The target is a DUF192 domain-containing protein: MKIRVHNRTKDTLVADAADVANTSETRKEGLLKRTGLTPGEGLWITPCEAVHCFFMKFTIDIVFLNKAKQVVKVSPSVKPWRVAGSLRAHSVLELPEGQIQATGTARGDQLEFEKLPA

The starting design is a 92-residue minibinder: GEEEREKVREMLELIERTLESSGEGFEESMDELGEFVAENVEELIKAGVLELIARYAKAMLRNPEAEIESEEEFRRFFEAMRERLRRKLEEQ

In silico complex, binder last:
């Protein structure tokens, strides 16, 4: 399943087609099989309050969202072997490094998700 | 099963190698571990290894700015994983 993520507050496109990790297996796998993320990609992990980048091979941007998909925390440029989380988060959006800055995404912004057809 | 247990043994050997090294050798061993994990994600999930990693990371979040950055911090992580993996192999 793919989703498109728009920042309604900043009127910017956050992800063209992000993958969804909504099962125990997909949440545990995360991005471990990947060697990078290209512009437009992302991974939405739900439910999730925190992620780790243990064993990862590349840096990512991480956006933490509440149930209403408002941004509660941003963590840009999270290197491998780091952890990040928020007690206020219900889900996490992992993005290519630099995407937070490029889209102006900040705490308090409202995101909108669109389910893409198969 | 025995396939998952073999992957646990291989990971444990790589962790031991990492703990026996230092400096640049330590970094190279960690790269080998990263490649091993990426190639064996499904087996490591079945073996409960990724769950152990996630539990360690969750405990670190008592400090929300927590990270593993220094060689000492990495050694502490790998020592914890070594103990847990040894116990998994003993649970037959």
């Amino acid at each position: 399943m793919k989703i498109r993520v728009h920042n309604r507050t900043k009127d910017t496109l956050v992800a063209d087609a992000a993958d969804v990790a909504n099962t125990s297996e997909t949440r545990k796998e995360g991005l471990l099989k990947r060697t990078g993320l290209t512009p437009g990609e992302g991974l939405w992990i739900t439910p999730c309050e925190a992620v780790h980048c243990f064993f990862m091979k590349f840096t990512i941007d991480i956006v933490f969202l509440n149930k209403a998909k408002q941004v509660v925390k941003v963590s840009p440029s999270v290197k491998p072997w780091r952890v990040a989380g928020s007690l206020r988060a219900h889900s996490v959006l992992e993005l290519p490094e630099g995407q937070i800055q490029a889209t102006g995404t900040a705490r308090g912004d409202q995101l909108e998700f669109e389910k893409l057809p198969a | 099963g025995e396939e998952e247990r073999e992957k646990v043994r291989e990971m444990l050997e790589l962790i031991e190698r990492t703990l026996e090294s230092s400096g640049e050798g330590f970094e190279e061993s960690m790269d080998e571990l990263g490649e091993f994990v990426a190639e064996n994600v499904e087996e490591l999930i079945k073996a409960g290894v990724l769950e152990l990693i996630a539990r360690y990371a969750k405990a670190m979040l008592r400090n929300p700015e927590a990270e593993i950055e220094s060689e000492e911090e990495f050694r502490r992580f790998f020592e914890a994983m070594r103990e847990r993996l040894r116990r998994k192999l003993e649970e037959q």

The site centers on the target's aromatic Phe54, Phe55 and Trp81. Binder helices 1 and 2 meet Phe55, helix 3 runs across His52, Phe54 and Val83, and helix 4 covers Trp81. Around this patch lie the target's charged Lys28, Glu29, Lys33, Lys57 and Arg82.

All structures and effects on binding here come from computation, not experiment. Each round alters the template, meaning the best design so far.

What happens when binder helix 3 takes Glu51 to Asp and Ile53 to Val? The modelled interface improves, and both substitutions enter the template. Glu51 only grazes target Lys28, whereas the shorter Asp forms a salt bridge with it. Val53 keeps target Phe54 and Phe55 but leaves His52. The new charge pair may explain the gain, though neither change is tested alone.

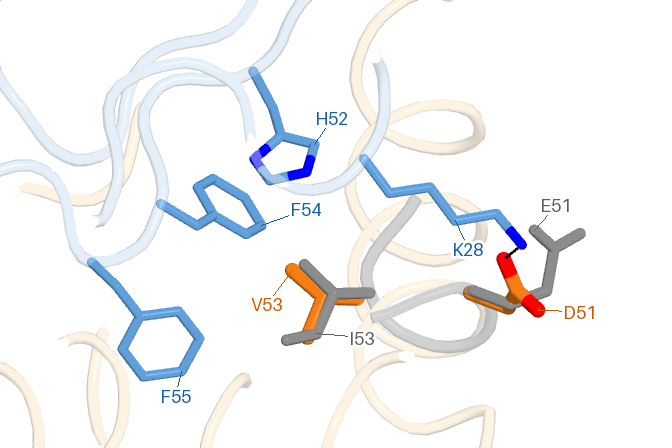
Binder Ile53 to Val and Glu51 to Asp, old side chains gray and new orange, with target Lys28, His52, Phe54 and Phe55 in blue. Only one of the repeated predictions is pictured each time, with dashes for its possible hydrogen bonds; the text follows the consensus of the predictions, so the two can differ.

How does the design fare with Gly34 to Ala in helix 2 and Phe74 to Leu in helix 4? It is superior by the score, so both are kept. Gly34 merely brushes target Lys57, while alanine's methyl group rests on Phe55, plausibly filling a small hydrophobic gap. Leu74 preserves the packing against target Trp81.

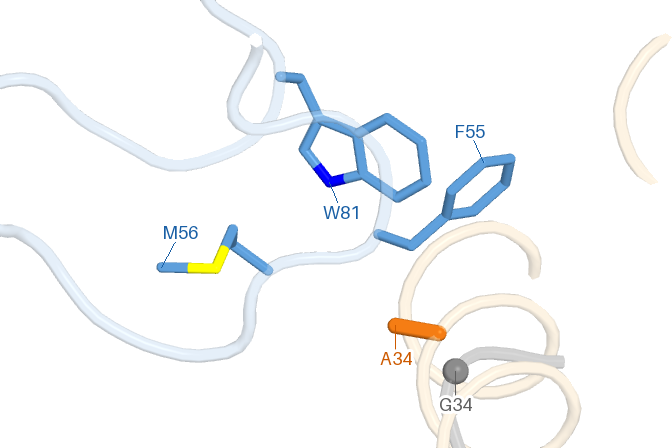
Binder Gly34 to Ala beside target Phe55, Met56 and Trp81.

What does Ile68 to Pro do in the loop after helix 3? It is predicted to improve binding and is carried forward. Isoleucine's packing on target Phe54 and its backbone hydrogen bond to Arg82 disappear, and proline makes no lasting contact. The contacts do not explain the gain, although proline may stiffen the loop.

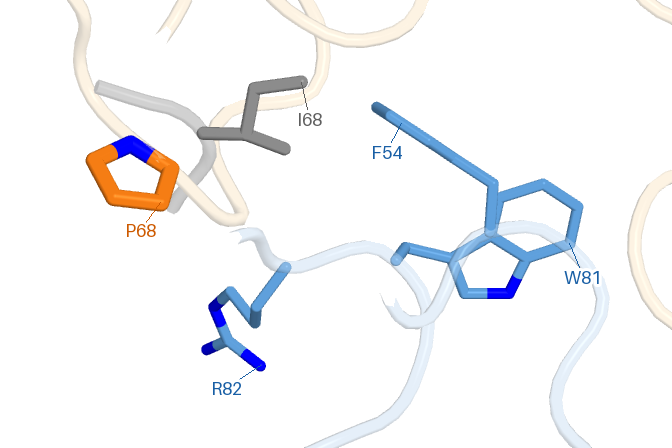
Binder Ile68 to Pro near target Phe54, Trp81 and Arg82.

What follows from Ala57 to Leu in helix 3 with Leu74 to Arg in helix 4? The modelled interface deteriorates sharply, and the template stands. Ala57 fits against target His52 and Phe54, and Leu74 against Trp81. The variant cannot be placed reliably, so crowding at 57 and an unwelcome charge at 74 are only possibilities.

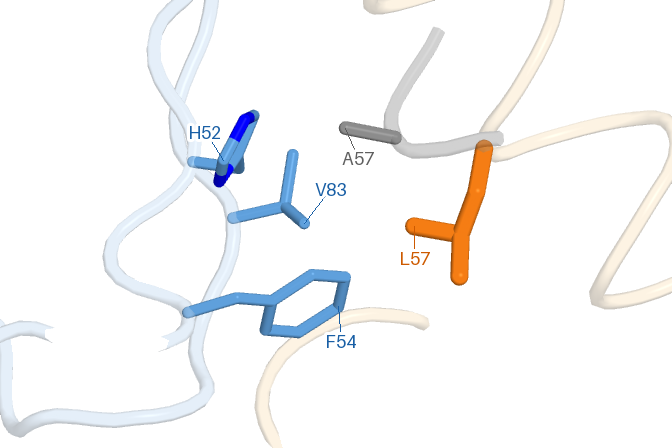
Binder Ala57 to Leu with target His52, Phe54 and Val83.

And Ala34 to Arg in helix 2 with Val53 to Tyr in helix 3? The pair is far inferior by the score. Arginine reaches beyond target Phe55 to Met56, Lys57 and Trp81, and hydrogen-bonds to the Met56 backbone. However, Tyr53 loses target His52, binder Phe77 leaves Phe55, and binder Glu69 loses its salt bridge to Arg82. The added bulk seems to disturb the surrounding fit.

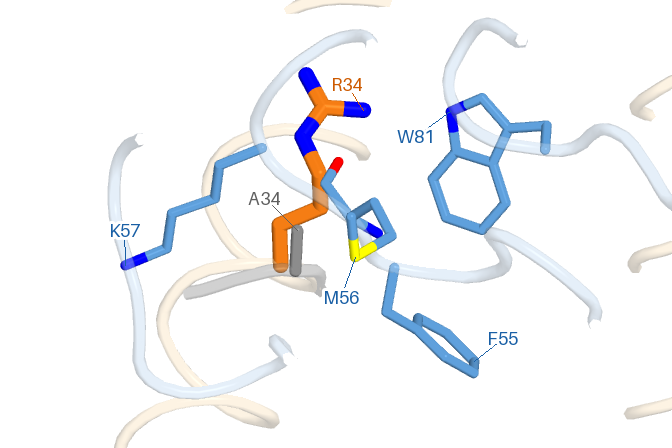
Binder Ala34 to Arg among target Phe55, Met56, Lys57 and Trp81.

Do Met11 to Tyr in helix 1 and Ala34 to Glu in helix 2 help or hurt? They are predicted to impair binding severely. Both original residues lie against target Phe55, and no dependable arrangement emerges for the variant. A carboxylate beside that nonpolar ring may be costly, as may the rigid tyrosine.

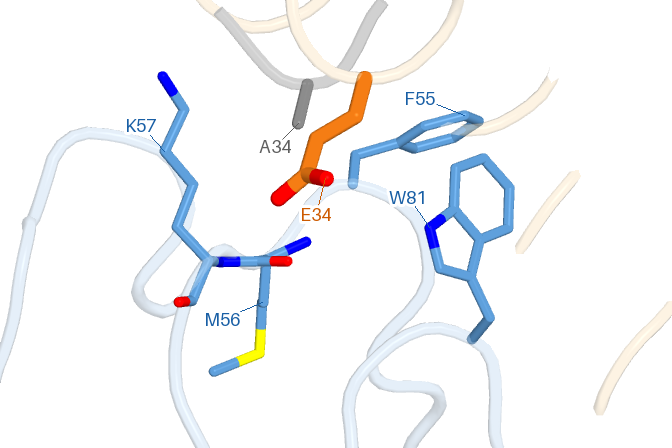
Binder Ala34 to Glu near target Phe55, Met56, Lys57 and Trp81.

What comes of Val37 to Met in helix 2 and Ala57 to Tyr in helix 3? The result is much inferior by the score. In the template, Val37 meets target Phe55 and Ala57 meets His52 and Phe54. The new contacts are uncertain, but the larger side chains may simply lack room.

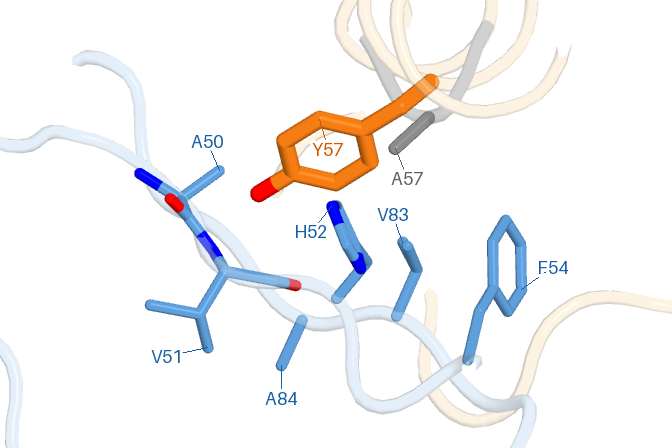
Binder Ala57 to Tyr with target His52, Phe54, Val83 and their neighbors.

How about Leu33 to Tyr in helix 2 with Asp51 to Gln in helix 3? The modelled interface deteriorates greatly, leaving no trustworthy placement. Tyrosine replaces a leucine nestled against target Phe55, and neutral glutamine cannot reproduce the salt bridge to target Lys28. Either could be responsible.

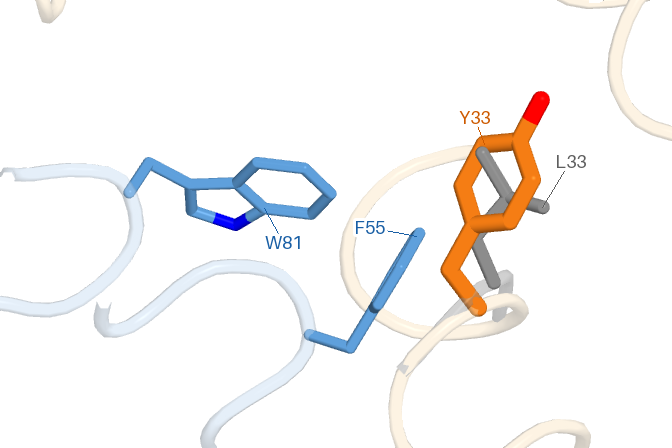
Binder Leu33 to Tyr beside target Phe55 and Trp81.

What if helix 2 takes Val41 to Trp and helix 3 takes Val53 to Gln? This round is predicted to impair binding strongly. Tryptophan adds target Lys28 and Leu32 to valine's Glu29 and Lys33, but binder Leu50 and Asp51 lose their hold on Lys28, perhaps displaced by the ring. Gln53 keeps valine's aromatic partners while bringing a polar amide among them.

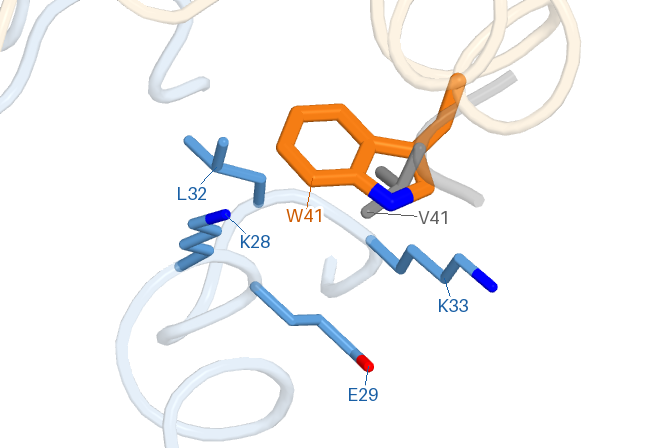
Binder Val41 to Trp with target Lys28, Glu29, Leu32 and Lys33.

Where do Glu35 to Tyr in helix 2 and Leu61 to Val in helix 3 lead? To a design far inferior by the score. Tyr35 trades a salt bridge with target Lys57 for packing, while Val61 retains target Val83 and Ala84 and adds Gly85. The lost charge pair or valine's weaker preference for helices could be the cost.

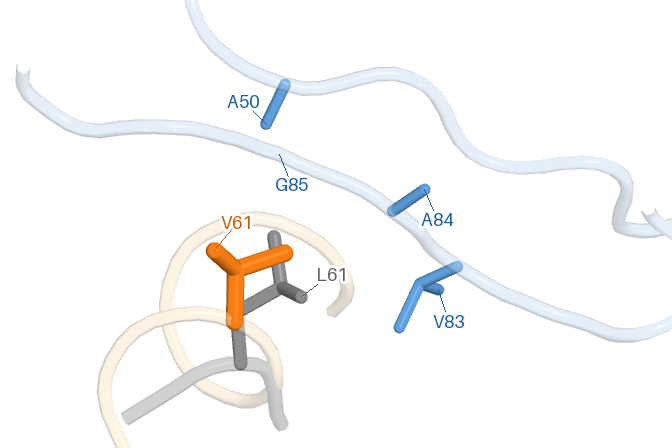
Binder Leu61 to Val near target Ala50, Val83, Ala84 and Gly85.

What is the effect of Ala38 to Gly in helix 2 with Leu50 to Met in helix 3? The modelled interface improves, making this the template. Position 38 stays at the fringe, while position 50 shifts from target Lys28 to Leu32. Binder Val41 also gains Leu32, and Ile45 gains target Glu29. Better nonpolar packing may outweigh the loss of binder Glu35's salt bridge to Lys57.

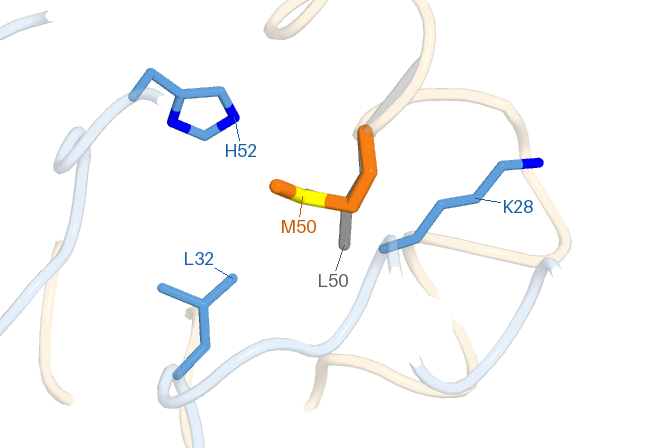
Binder Leu50 to Met beside target Lys28, Leu32 and His52.

How do Val37 to Phe in helix 2 and Pro68 to Met in the loop compare? Together they are predicted to impair binding greatly. Phe37 adds target Leu32 to Phe55, and Met68 recovers Phe54 and the backbone hydrogen bond to Arg82. Yet binder Met60 loses Phe54 and Glu69 loses its Arg82 salt bridge, suggesting that the new contacts displace more useful ones.

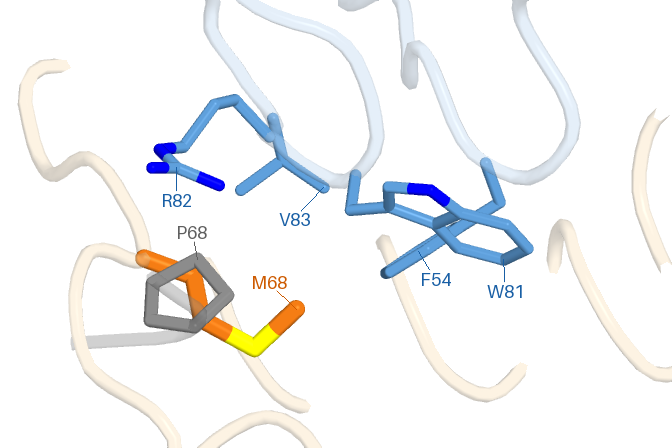
Binder Pro68 to Met with target Phe54, Trp81, Arg82 and Val83.

What about Met11 to Ser in helix 1 and Phe77 to Tyr in helix 4? The modelled interface deteriorates badly. Short serine no longer reaches target Phe55, and Tyr77 also lets go of that ring, keeping Phe54. Uncovering Phe55 is a likely cause, even though binder Met50 now touches it.

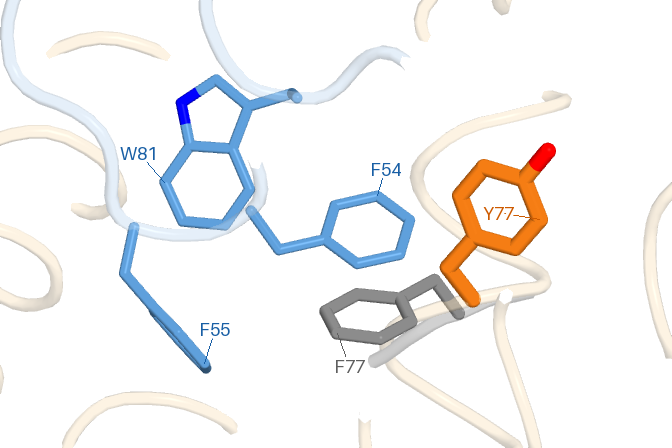
Binder Phe77 to Tyr near target Phe54, Phe55 and Trp81.

What results from Met30 to Tyr in helix 2 and Leu61 to Phe in helix 3? By the score, the design is far inferior. Tyr30 still lies on target Trp81, and Phe61 keeps Val83 but loses Ala84. So small a change in contacts hardly explains so large a drop.

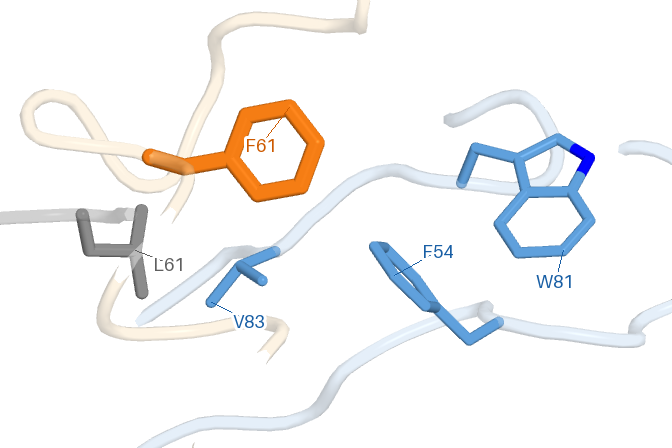
Binder Leu61 to Phe with target Phe54, Trp81 and Val83, the old binder overlaid on the new pose.

Does Ala57 to Val, alone in helix 3, make a difference? It is predicted to impair binding. Valine keeps target His52 but exchanges Phe54 for Val83, while binder Val53 loses Phe54 and Leu61 loses Ala84. Together with the leucine and tyrosine variants, this suggests that position 57 has room only for a small side chain.

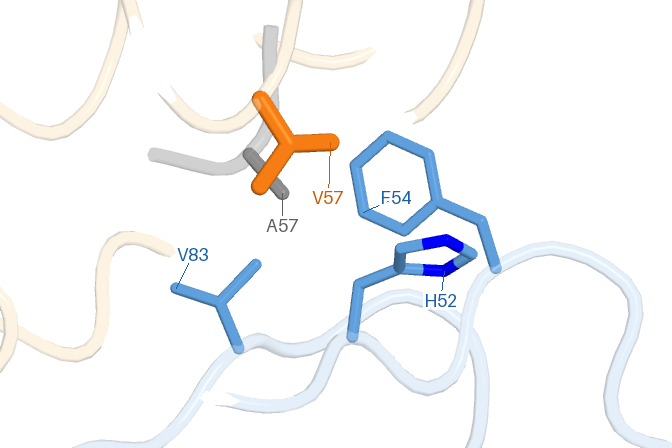
Binder Ala57 to Val beside target His52, Phe54 and Val83.

What happens with Gly38 to Gln in helix 2 and Glu69 to Ile in the loop? The variant is inferior by the score. Gln38 gains a hydrogen bond to the target's Phe55 backbone, and Ile69 touches Phe54, Arg82 and Val83. These apparently fail to repay the lost Arg82 salt bridge and lost packing, including that of binder Met50 on Leu32.

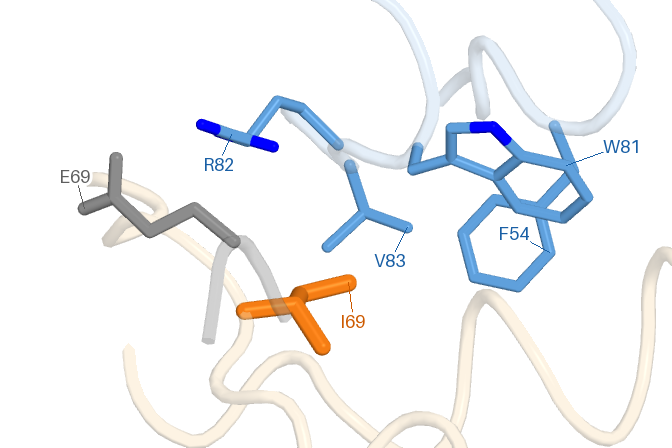
Binder Glu69 to Ile among target Phe54, Trp81, Arg82 and Val83.

How does helix 3 respond to Met50 to Tyr? The modelled interface deteriorates steeply. Tyrosine sits against target Lys28 instead of Leu32, while binder Val41 also loses Leu32 and Met60 loses Val83. A flexible nonpolar chain seems to suit this corner better than a rigid ring.

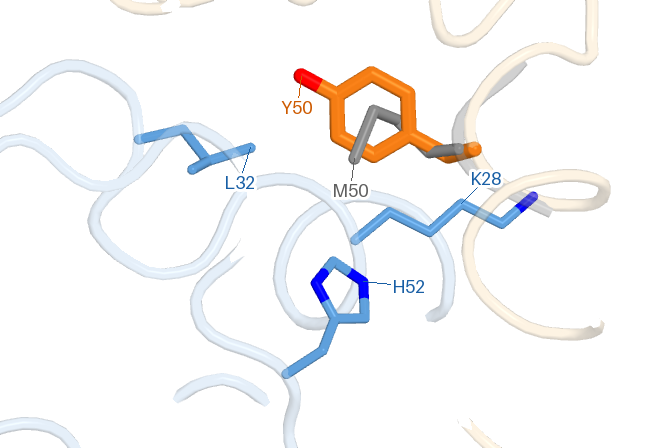
Binder Met50 to Tyr with target Lys28, Leu32 and His52.

And Val37 to Asp in helix 2 with Val53 to Phe in helix 3? They are predicted to impair binding severely. Both valines touch target Phe55, with Val53 also meeting His52 and Phe54, and the variant finds no convincing position. A buried charge at 37 or excess bulk at 53 could account for this.

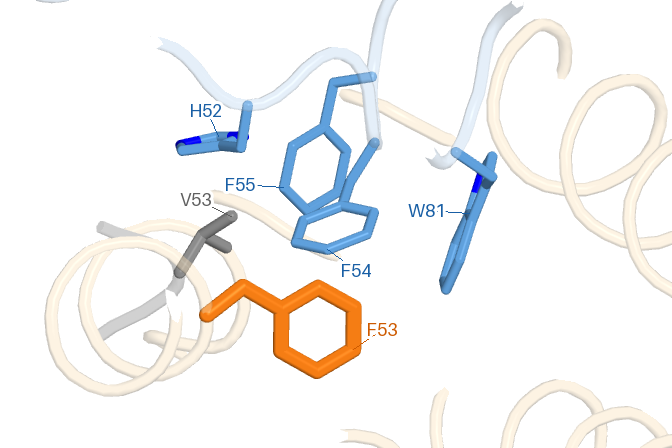
Binder Val53 to Phe near target His52, Phe54, Phe55 and Trp81.

The best design, far superior to the start by the score, carries the new residues Ala34, Gly38, Met50, Asp51, Val53, Pro68 and Leu74: GEEEREKVREMLELIERTLESSGEGFEESMDELAEFVGENVEELIKAGVMDLVARYAKAMLRNPEAEPESEEELRRFFEAMRERLRRKLEEQ

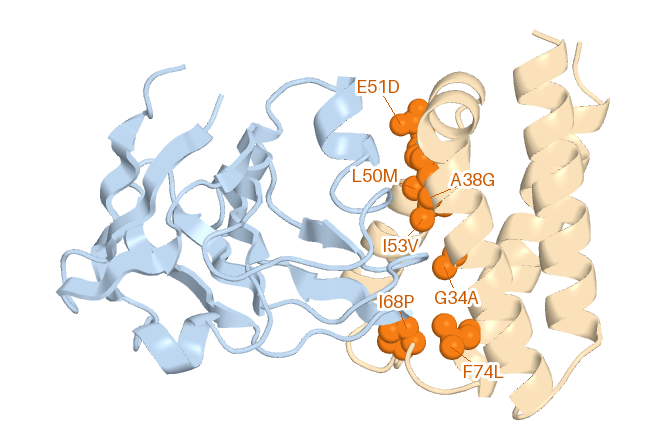
The final complex, with the target pale blue, the binder pale orange and side chains that differ from the start as orange spheres.

The predictions favor a close-fitting nonpolar surface over the target's aromatic patch. Binder Met11, Leu33, Ala34, Val37, Val53 and Phe77 surround target Phe55. Binder Val53, Ala57, Met60 and Phe77 cover Phe54, while Met30, Leu74 and Phe78 cover Trp81, and Leu61 rests on target Val83 and Ala84. Alanine is favored at binder positions 34 and 57, compact valine at 37 and 53, flexible methionine at 50 facing target Leu32, and proline at 68 in the loop.

At the rim, the favored design pairs acidic binder residues with basic target ones: Glu42 with Lys33, Asp51 with Lys28, and Glu69 with Arg82. The predictions argue against enlarging position 57 or placing tyrosine at 50. Less directly, since those substitutions come in pairs, they also disfavor new rings, charges or polar groups in the packed center, and extra contacts gained at the expense of the existing fit.